# Mutating an antibody Fv against a DUF4404 family protein

The target is a DUF4404 family protein from Gammaproteobacteria.

Target sequence: MSKQRIRELLDELGQELGRSDVDDEALDLFKALDSDIREASEAEGASSGAADADDELMQRARELEARFASKHPNLELFLREIADTLGKLGI

Starting Fv, numbered sequentially along each chain: VH: EVQLVESGGGLVQPGGSLRLSCAASGFSIRRYGMHWVRQAPGKGLEWVASIYSFVDKTSYADSVKGRFTISADTSKNTAYLQMNSLRAEDTAVYYCARDMLTDDSSDSSDDVGKAYWGQGTLVTVSS VL: DIQMTQSPSSLSASVGDRVTITCRASQSISNYLAWYQQKPGKAPKLLIYSASSLASGVPSRFSGSRSGTDFTLTISSLQPEDFATYYCQQYRSSPYTFGQGTKVEIK

Folding the sequences together gives this model.
């Protein structure tokens, strides 16, 4: 399922962040995004307003992707896939 | 200087409990993944548990799920492994390890390509 | 779960020999593979990370390579200090499994 794919990608990104030398601001932005994406994707089916929430989450993922673009290519790739998946789904 | 020191090992009866500690210095355990790896006498290495405090994620080997709990106290810069319902097959040296850095495009980090392990603490589960 | 099948389980070699140890992953792990060296009574020491990157302070006689899901550790000219047990570990996804180990002994 695509929601399971998103959770898997977030788990992998978290592990990769633990192996990457990123600044505290980037880590805080990721932590907030991770929490918000997981909350939106929970099995409780809280998705009725999901289209607008997904656009906001996707935009935050794209911004973080761009922050990593030149210095952290592995993190960039994970965030690109997360953003692409969010863009294709309503969560 | 990065250093990890395990403590809390000892002799315990089957069904008993122990809590292992991993005191860290030279870095914040909030920032890095922390792991427990064990090695039974004369056997290979077995991953046991991990914690990523910065994203509040834990994971466990199937052999210890429901019996062991990994945690961290960032104010004491210490990771823990609470081991309950211990069995003879849990007898091992338990190592604490920090994630290595493998991706640092800045080239300024001396930490890339370095792994940090404690010296290990022995847990013996015997009747 | 990703299984790591390491071979051989042991080998005997002489100083100066070329030694190869292999690990096979049961599924793709990309380059998320590490090689460790362990001597009796000591914690493991990292040799190789990201399948082929040499860890800090490790002699250049150690090298790692990947072909698909097959990974190889090579010691080009075995030295007396290289008699030890070697482990691969995948760190792509939990459980972060180790290979069974390869004991390298003096012939």
């Amino acid at each position: 399922m695509s929601k399971q794919r998103i959770r898997e990608l977030l788990d992998e990104l978290g592990q990769e962040l633990g192996r990457s030398d990123v600044d505290d601001e980037a880590l805080d932005l990721f932590k907030a995004l991770d929490s918000d994406i997981r909350e939106a994707s929970e099995a409780e089916g809280a998705s009725s307003g999901a289209a607008d929430a997904d656009d906001e989450l996707m935009q935050r993922a794209r911004e973080l992707e761009a922050r990593f673009a030149s210095k952290h290519p592995n993190l960039e790739l994970f965030l690109r896939e997360i953003a692409d998946t969010l863009g294709k789904l309503g969560i | 200087e990065v250093q990890l020191v395990e403590s809390g090992g000892g002799l315990v009866q089957p069904g008993g409990s122990l809590r292992l500690s991993c005191a860290a210095s030279g870095f914040s355990i909030r920032r890095y993944g922390m792991h427990w790896v064990r090695q039974a006498p004369g056997k290979g290495l077995e991953w046991v548990a991990s914690i990523y405090s910065f994203v509040d994620k834990t994971s466990y080997a199937d052999s210890v799920k429901g019996r062991f709990t990994i945690s961290a106290d960032t104010s004491k810069n210490t990771a823990y492994l609470q081991m309950n319902s211990l069995r003879a097959e849990d007898t091992a040296v338990y190592y604490c390890a920090r994630d290595m850095l493998t991706d640092d495009s800045s080239d300024s980090s001396d930490d890339v390509g370095k792994a940090y392990w404690g010296q290990g603490t022995l847990v013996t589960v015997s009747s | 779960d990703i299984q790591m099948t390491q071979s051989p389980s042991s080998l005997s070699a002489s100083v100066g020999d070329r030694v190869t140890i292999t690990c096979r992953a049961s599924q793709s792990i990309s380059n998320y593979l590490a090689w460790y060296q362990q001597k009796p009574g000591k914690a493991p020491k990292l040799l190789i990370y990201s399948a082929s990157s040499l860890a800090s302070g490790v002699p250049s006689r150690f090298s790692g390579s990947r072909s698909g899901t097959d990974f190889t550790l090579t010691i080009s000219s075995l030295q007396p200090e290289d008699f030890a047990t070697y482990y691969c570990q995948q760190y792509r996804s939990s459980p972060y499994t180790f290979g069974q180990g390869t004991k390298v002994e003096i012939k």

All structures and effects described here were computed rather than measured, and real binding may differ.

## Round 1: VH S to G at position 106

VH S106, in CDR-H3, only grazed target D21. Changing it to G left predicted affinity about the same, so the starting design remained the current lead. The glycine made no lasting contact, though VH D107 now rested against target K71. The serine apparently contributed little.

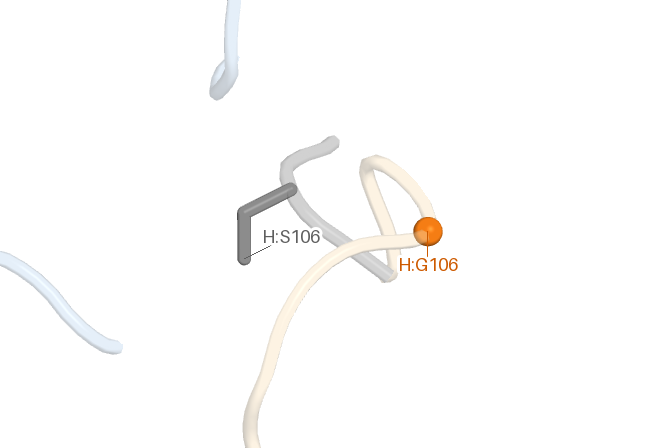
VH S to G at position 106, with the old side chain gray, the new orange, and no target residue (blue in these close-ups) near enough to draw. Only one of the repeated predictions is pictured each time, with dashes for its possible hydrogen bonds; the discussion ignores those that don't recur across predictions.

## Round 2: VH Y to F at position 32

VH Y32, in CDR-H1, brushed target G18. Removing its hydroxyl was predicted to be harmless, but was not adopted. Phenylalanine kept the faint contact, and VH L101 gained one with target D21. The hydroxyl seemed dispensable.

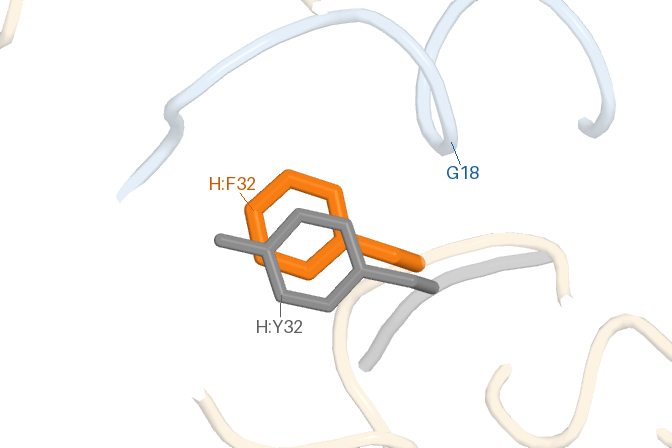
VH Y to F at position 32, beside target G18.

## Round 3: VH R to S at position 31, VL Y to S at 91, VL S to N at 93

VH R31 hydrogen-bonded to the backbone of target L17 and S20. VL Y91 lay against target R19 and made a backbone hydrogen bond to it, while VL S93 skimmed target Q15.

Computed binding went down, and the model could not place the variant reliably. Two large contacting side chains had shrunk to serine, a plausible cause, though no single mutation could be blamed.

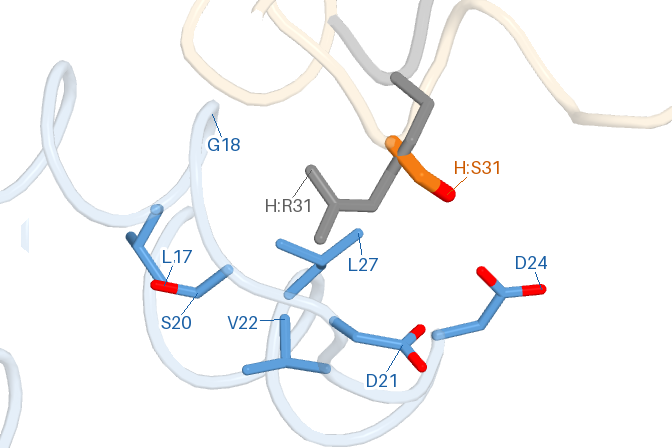
VH R to S at position 31, with target L17 through V22 in part, D24 and L27.

## Round 4: VH F to T at position 54, VH L to Q at 101, VL R to Y at 92

VH F54, in CDR-H2, nestled against target G14, L17, G18 and L27. VH L101 touched target R19 and S20, and VL R92 formed a salt bridge with target E12.

This variant was predicted to bind more weakly, with no trustworthy pose. Glycines leave room on a helix for a flat ring, which threonine probably could not fill, but losing the leucine or the salt bridge may also have mattered.

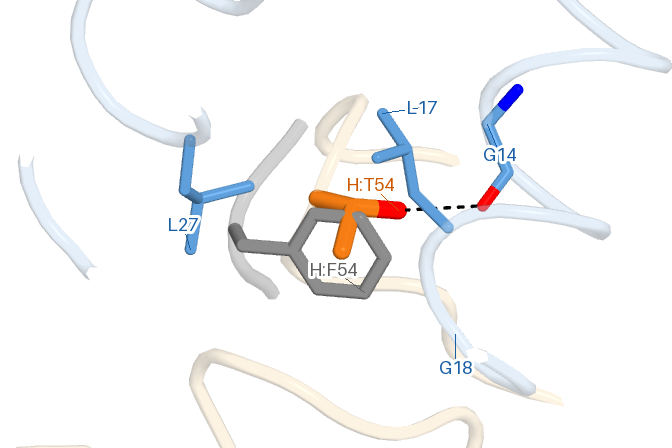
VH F to T at position 54, with target G14, L17, G18 and L27.

## Round 5: VH K to P at position 57, VH D to I at 99, VL S to R at 93

VH K57 paired with target D11, VH D99 sat against target R19, and VL S93 lightly touched target Q15.

Predicted affinity decreased sharply, and the binding geometry became uncertain. Two charges that complemented the target had gone, and proline may also have strained CDR-H2.

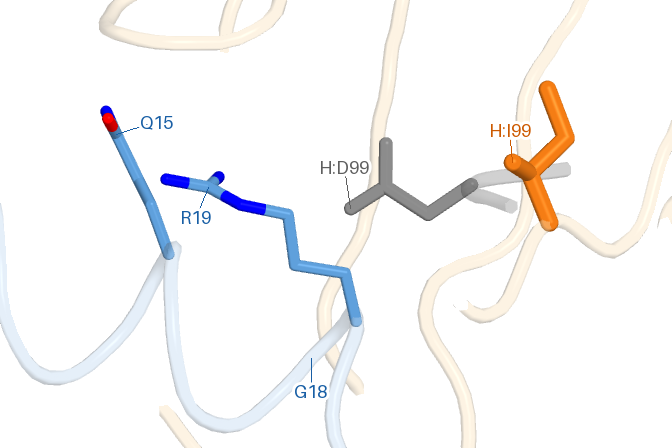
VH D to I at position 99, with target Q15, G18 and R19.

## Round 6: VH Y to R at position 52, VH D to N at 99, VL Y to S at 32

VH Y52 leaned on target Q15, VH D99 adjoined target R19, and VL Y32 hydrogen-bonded to target E16.

The combination came out far behind in the prediction, without a dependable pose. Removing an acid and adding an arginine near target R19 may have been electrostatically costly, although two tyrosines were lost as well.

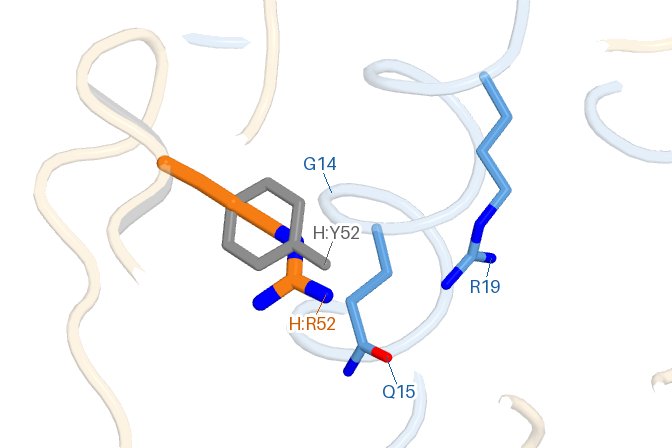
VH Y to R at position 52, overlaid on the earlier pose with target G14, Q15 and R19.

## Round 7: VH D to E at position 104

VH D104, in CDR-H3, had no persistent target contact. Computed binding held level with glutamate, and the current lead stayed. The longer acid found no partner either, which probably explained the indifference.

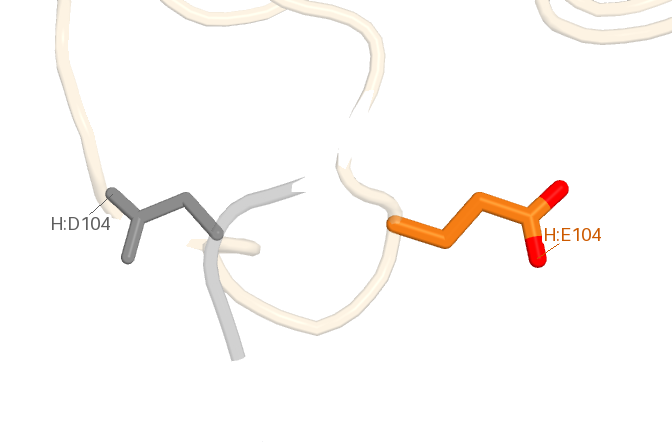
VH D to E at position 104, with no target residue near enough to draw.

## Round 8: VH R to K at position 31, VH D to E at 104, VH S to D at 109

VH R31 bonded to the backbone of target L17 and S20, VH D104 made no stable contact, and VH S109 grazed target D21.

Predicted affinity increased, and this variant became the current lead. VH K31 hydrogen-bonded to the backbone of target V22 and lay against target L27, while neither new acid engaged the target. Elsewhere, VH G33 gained a backbone-to-backbone hydrogen bond with target G18, VH L101 reached target D21, and VL R92 added a backbone hydrogen bond to target Q15. The lysine may have let CDR-H1 settle more closely, but it was never tested alone.

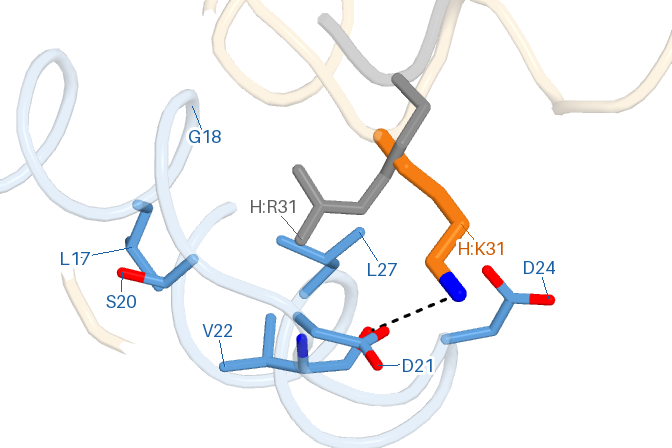
VH R to K at position 31, with target L17, G18, S20, D21, V22, D24 and L27.

## Round 9: VH R to E at position 30, VH T to L at 102, VL R to K at 92

VH R30 and VL R92 formed salt bridges with target D28 and E12, respectively. VH T102 bonded backbone to backbone with target R19.

The set was predicted to be harmful and was dropped. VH E30 paired with target K31, but VH D56 lost its own bridge to that lysine, and VH K31 left target L27. VH L102 kept the backbone bond and added packing against target R19. VL K92 retained the bond to target Q15 but lost E12. The new contacts apparently did not repay the broken ones.

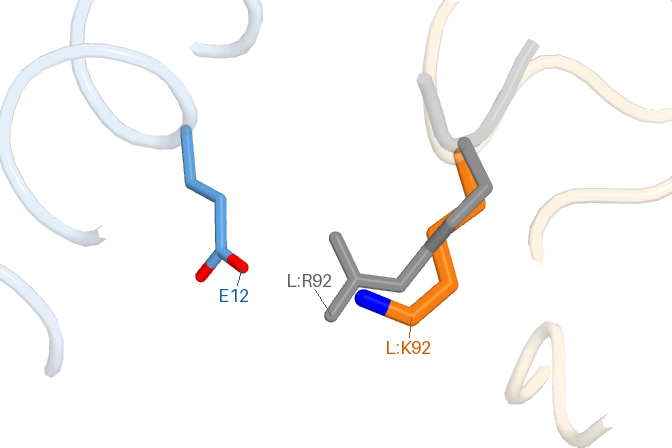
VL R to K at position 92, with target E12.

## Round 10: VH K to R at position 57

VH K57 formed a salt bridge with target D11. With arginine there, the Fv was predicted to bind more tightly and became the current lead. VH R57 bridged both target D11 and D34. Its broad guanidinium group could serve two acids, which likely outweighed repulsion from nearby target R38.

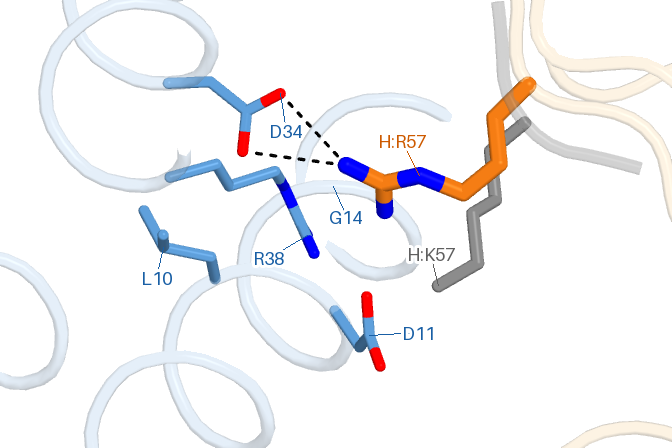
VH K to R at position 57, with target L10, D11, G14, D34 and R38.

## Round 11: VH I to R at position 29

VH I29, in CDR-H1, had no sustained contact with the target. Computed binding went down steeply with arginine, which was rejected. It made no contact either, but the bond between VH G33 and target G18 disappeared, while VH L101 gained packing against target R19. This position usually points into the antibody core, so a charge may have distorted the loop.

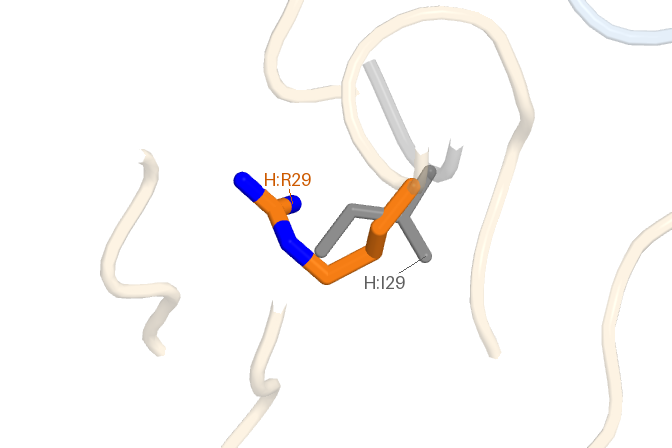
VH I to R at position 29, with no target residue near enough to draw.

## Round 12: VH D to I at position 107

VH D107, in CDR-H3, held no steady contact in the current lead. The isoleucine variant came out behind in the prediction. It just brushed target K71, and VH L101 again met target R19. These contacts did not explain the decline.

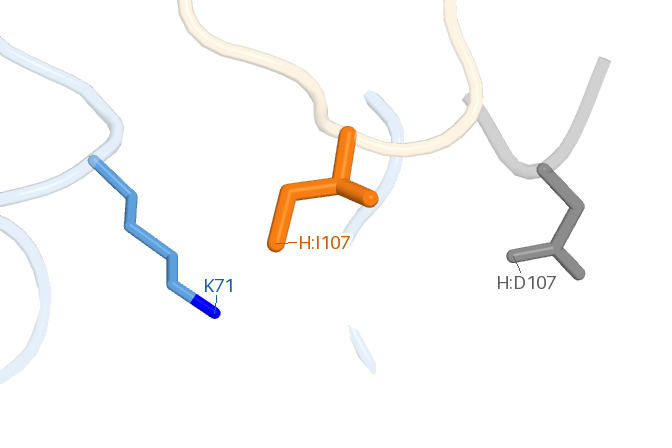
VH D to I at position 107, beside target K71.

## Round 13: VH Y to L at position 52, VH F to I at 54, VH D to L at 103

VH Y52 covered target Q15 and G18, beside VH F54 on its glycine and leucine patch. VH D103 touched target S20 and hydrogen-bonded to target H72.

The variant was predicted to bind much more weakly. It also docked differently: VH I54 met target N74, L77 and F78, VH L52 grazed target L77 and R80, and VH L103 had no regular partner. Branched side chains perhaps fitted the original surface less well than rings, though the lost hydrogen bond could have contributed.

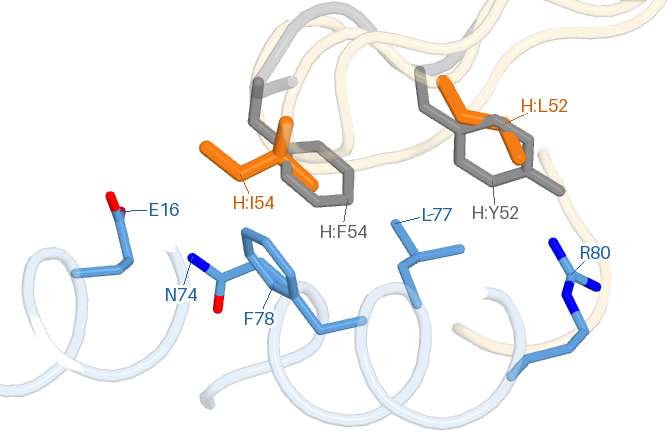
VH Y to L at position 52 and F to I at 54, with target E16, N74, L77, F78 and R80.

## Round 14: VH Y to W at position 52, VH D to L at 56, VL Y to F at 32

VH Y52 rested on target Q15 and G18, VH D56 paired with target K31, and VL Y32 both contacted and hydrogen-bonded to target E16.

Predicted affinity decreased greatly, and no convincing pose emerged. The mutations removed the groups behind a salt bridge and a hydrogen bond, and tryptophan may have been too bulky. Their effects could not be separated.

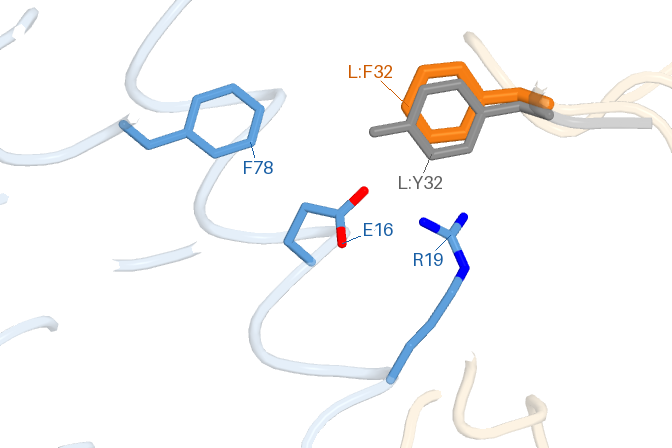
VL Y to F at position 32, overlaid on the earlier pose with target E16, R19 and F78.

## Round 15: VH Y to F at position 32, VH G to A at 33, VH V to I at 55

VH Y32 skimmed target G18, S20 and D21. VH G33 bonded to the backbone of target G18, and VH V55 lay against target F30 and K31.

These mutations were predicted to be helpful and were carried forward. VH A33 kept the backbone bond and added packing against target G18, VH I55 kept the valine's partners, and VH Y52 extended to target G14. VH F32 still made only faint contact. Since that mutation had been neutral in round 2, the extra carbons at VH 33 and 55 were the likelier contributors, perhaps by filling small gaps.

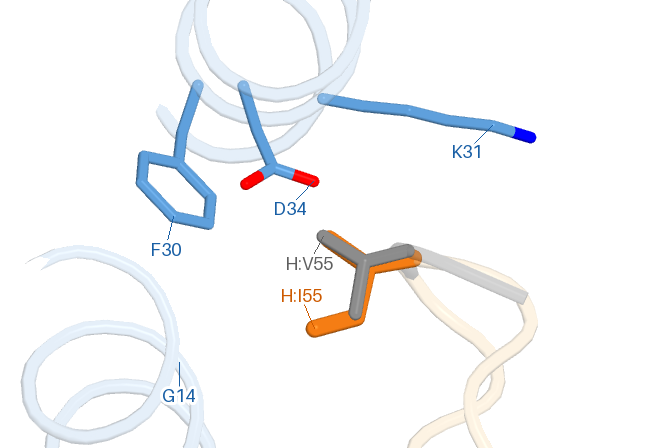
VH V to I at position 55, with target G14, F30, K31 and D34.

## What the target wants from a binder

The best design combined rounds 8, 10 and 15, carrying VH K31, F32, A33, I55, R57, E104 and D109. It came out far ahead of the start in the prediction, with moderate confidence in its interface.

Final sequence: VH: EVQLVESGGGLVQPGGSLRLSCAASGFSIRKFAMHWVRQAPGKGLEWVASIYSFIDRTSYADSVKGRFTISADTSKNTAYLQMNSLRAEDTAVYYCARDMLTDESSDSDDDVGKAYWGQGTLVTVSS VL: DIQMTQSPSSLSASVGDRVTITCRASQSISNYLAWYQQKPGKAPKLLIYSASSLASGVPSRFSGSRSGTDFTLTISSLQPEDFATYYCQQYRSSPYTFGQGTKVEIK

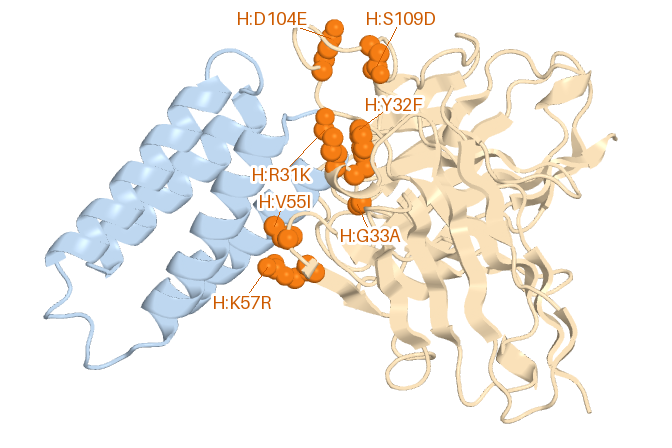
The final complex, with the target pale blue, the Fv pale orange, and side chains that differ from the start as orange spheres.

The predictions favored close packing around target G14 to G18 and L27, using VH Y52, F54 and a small A33, with VH I55 against target F30. Target R19 was held by VH D99, the backbone of VH T102, and VL Y91. Hydrogen bonds came from VL Y96 to target Q15, VL Y32 to target E16, and VH D103 to target H72.

Around this center, the predictions favored complementary charges: VH R57 for target D11 and D34, VH R30 for D24 and D28, VH K31 for D21, VH D56 for K31, and VL R92 for E12.

They disfavored arginine at VH 29, isoleucine at VH 107, and combinations that replaced the contacting rings or broke salt bridges. Many of these positions changed only in groups, so their individual requirements remained inferences.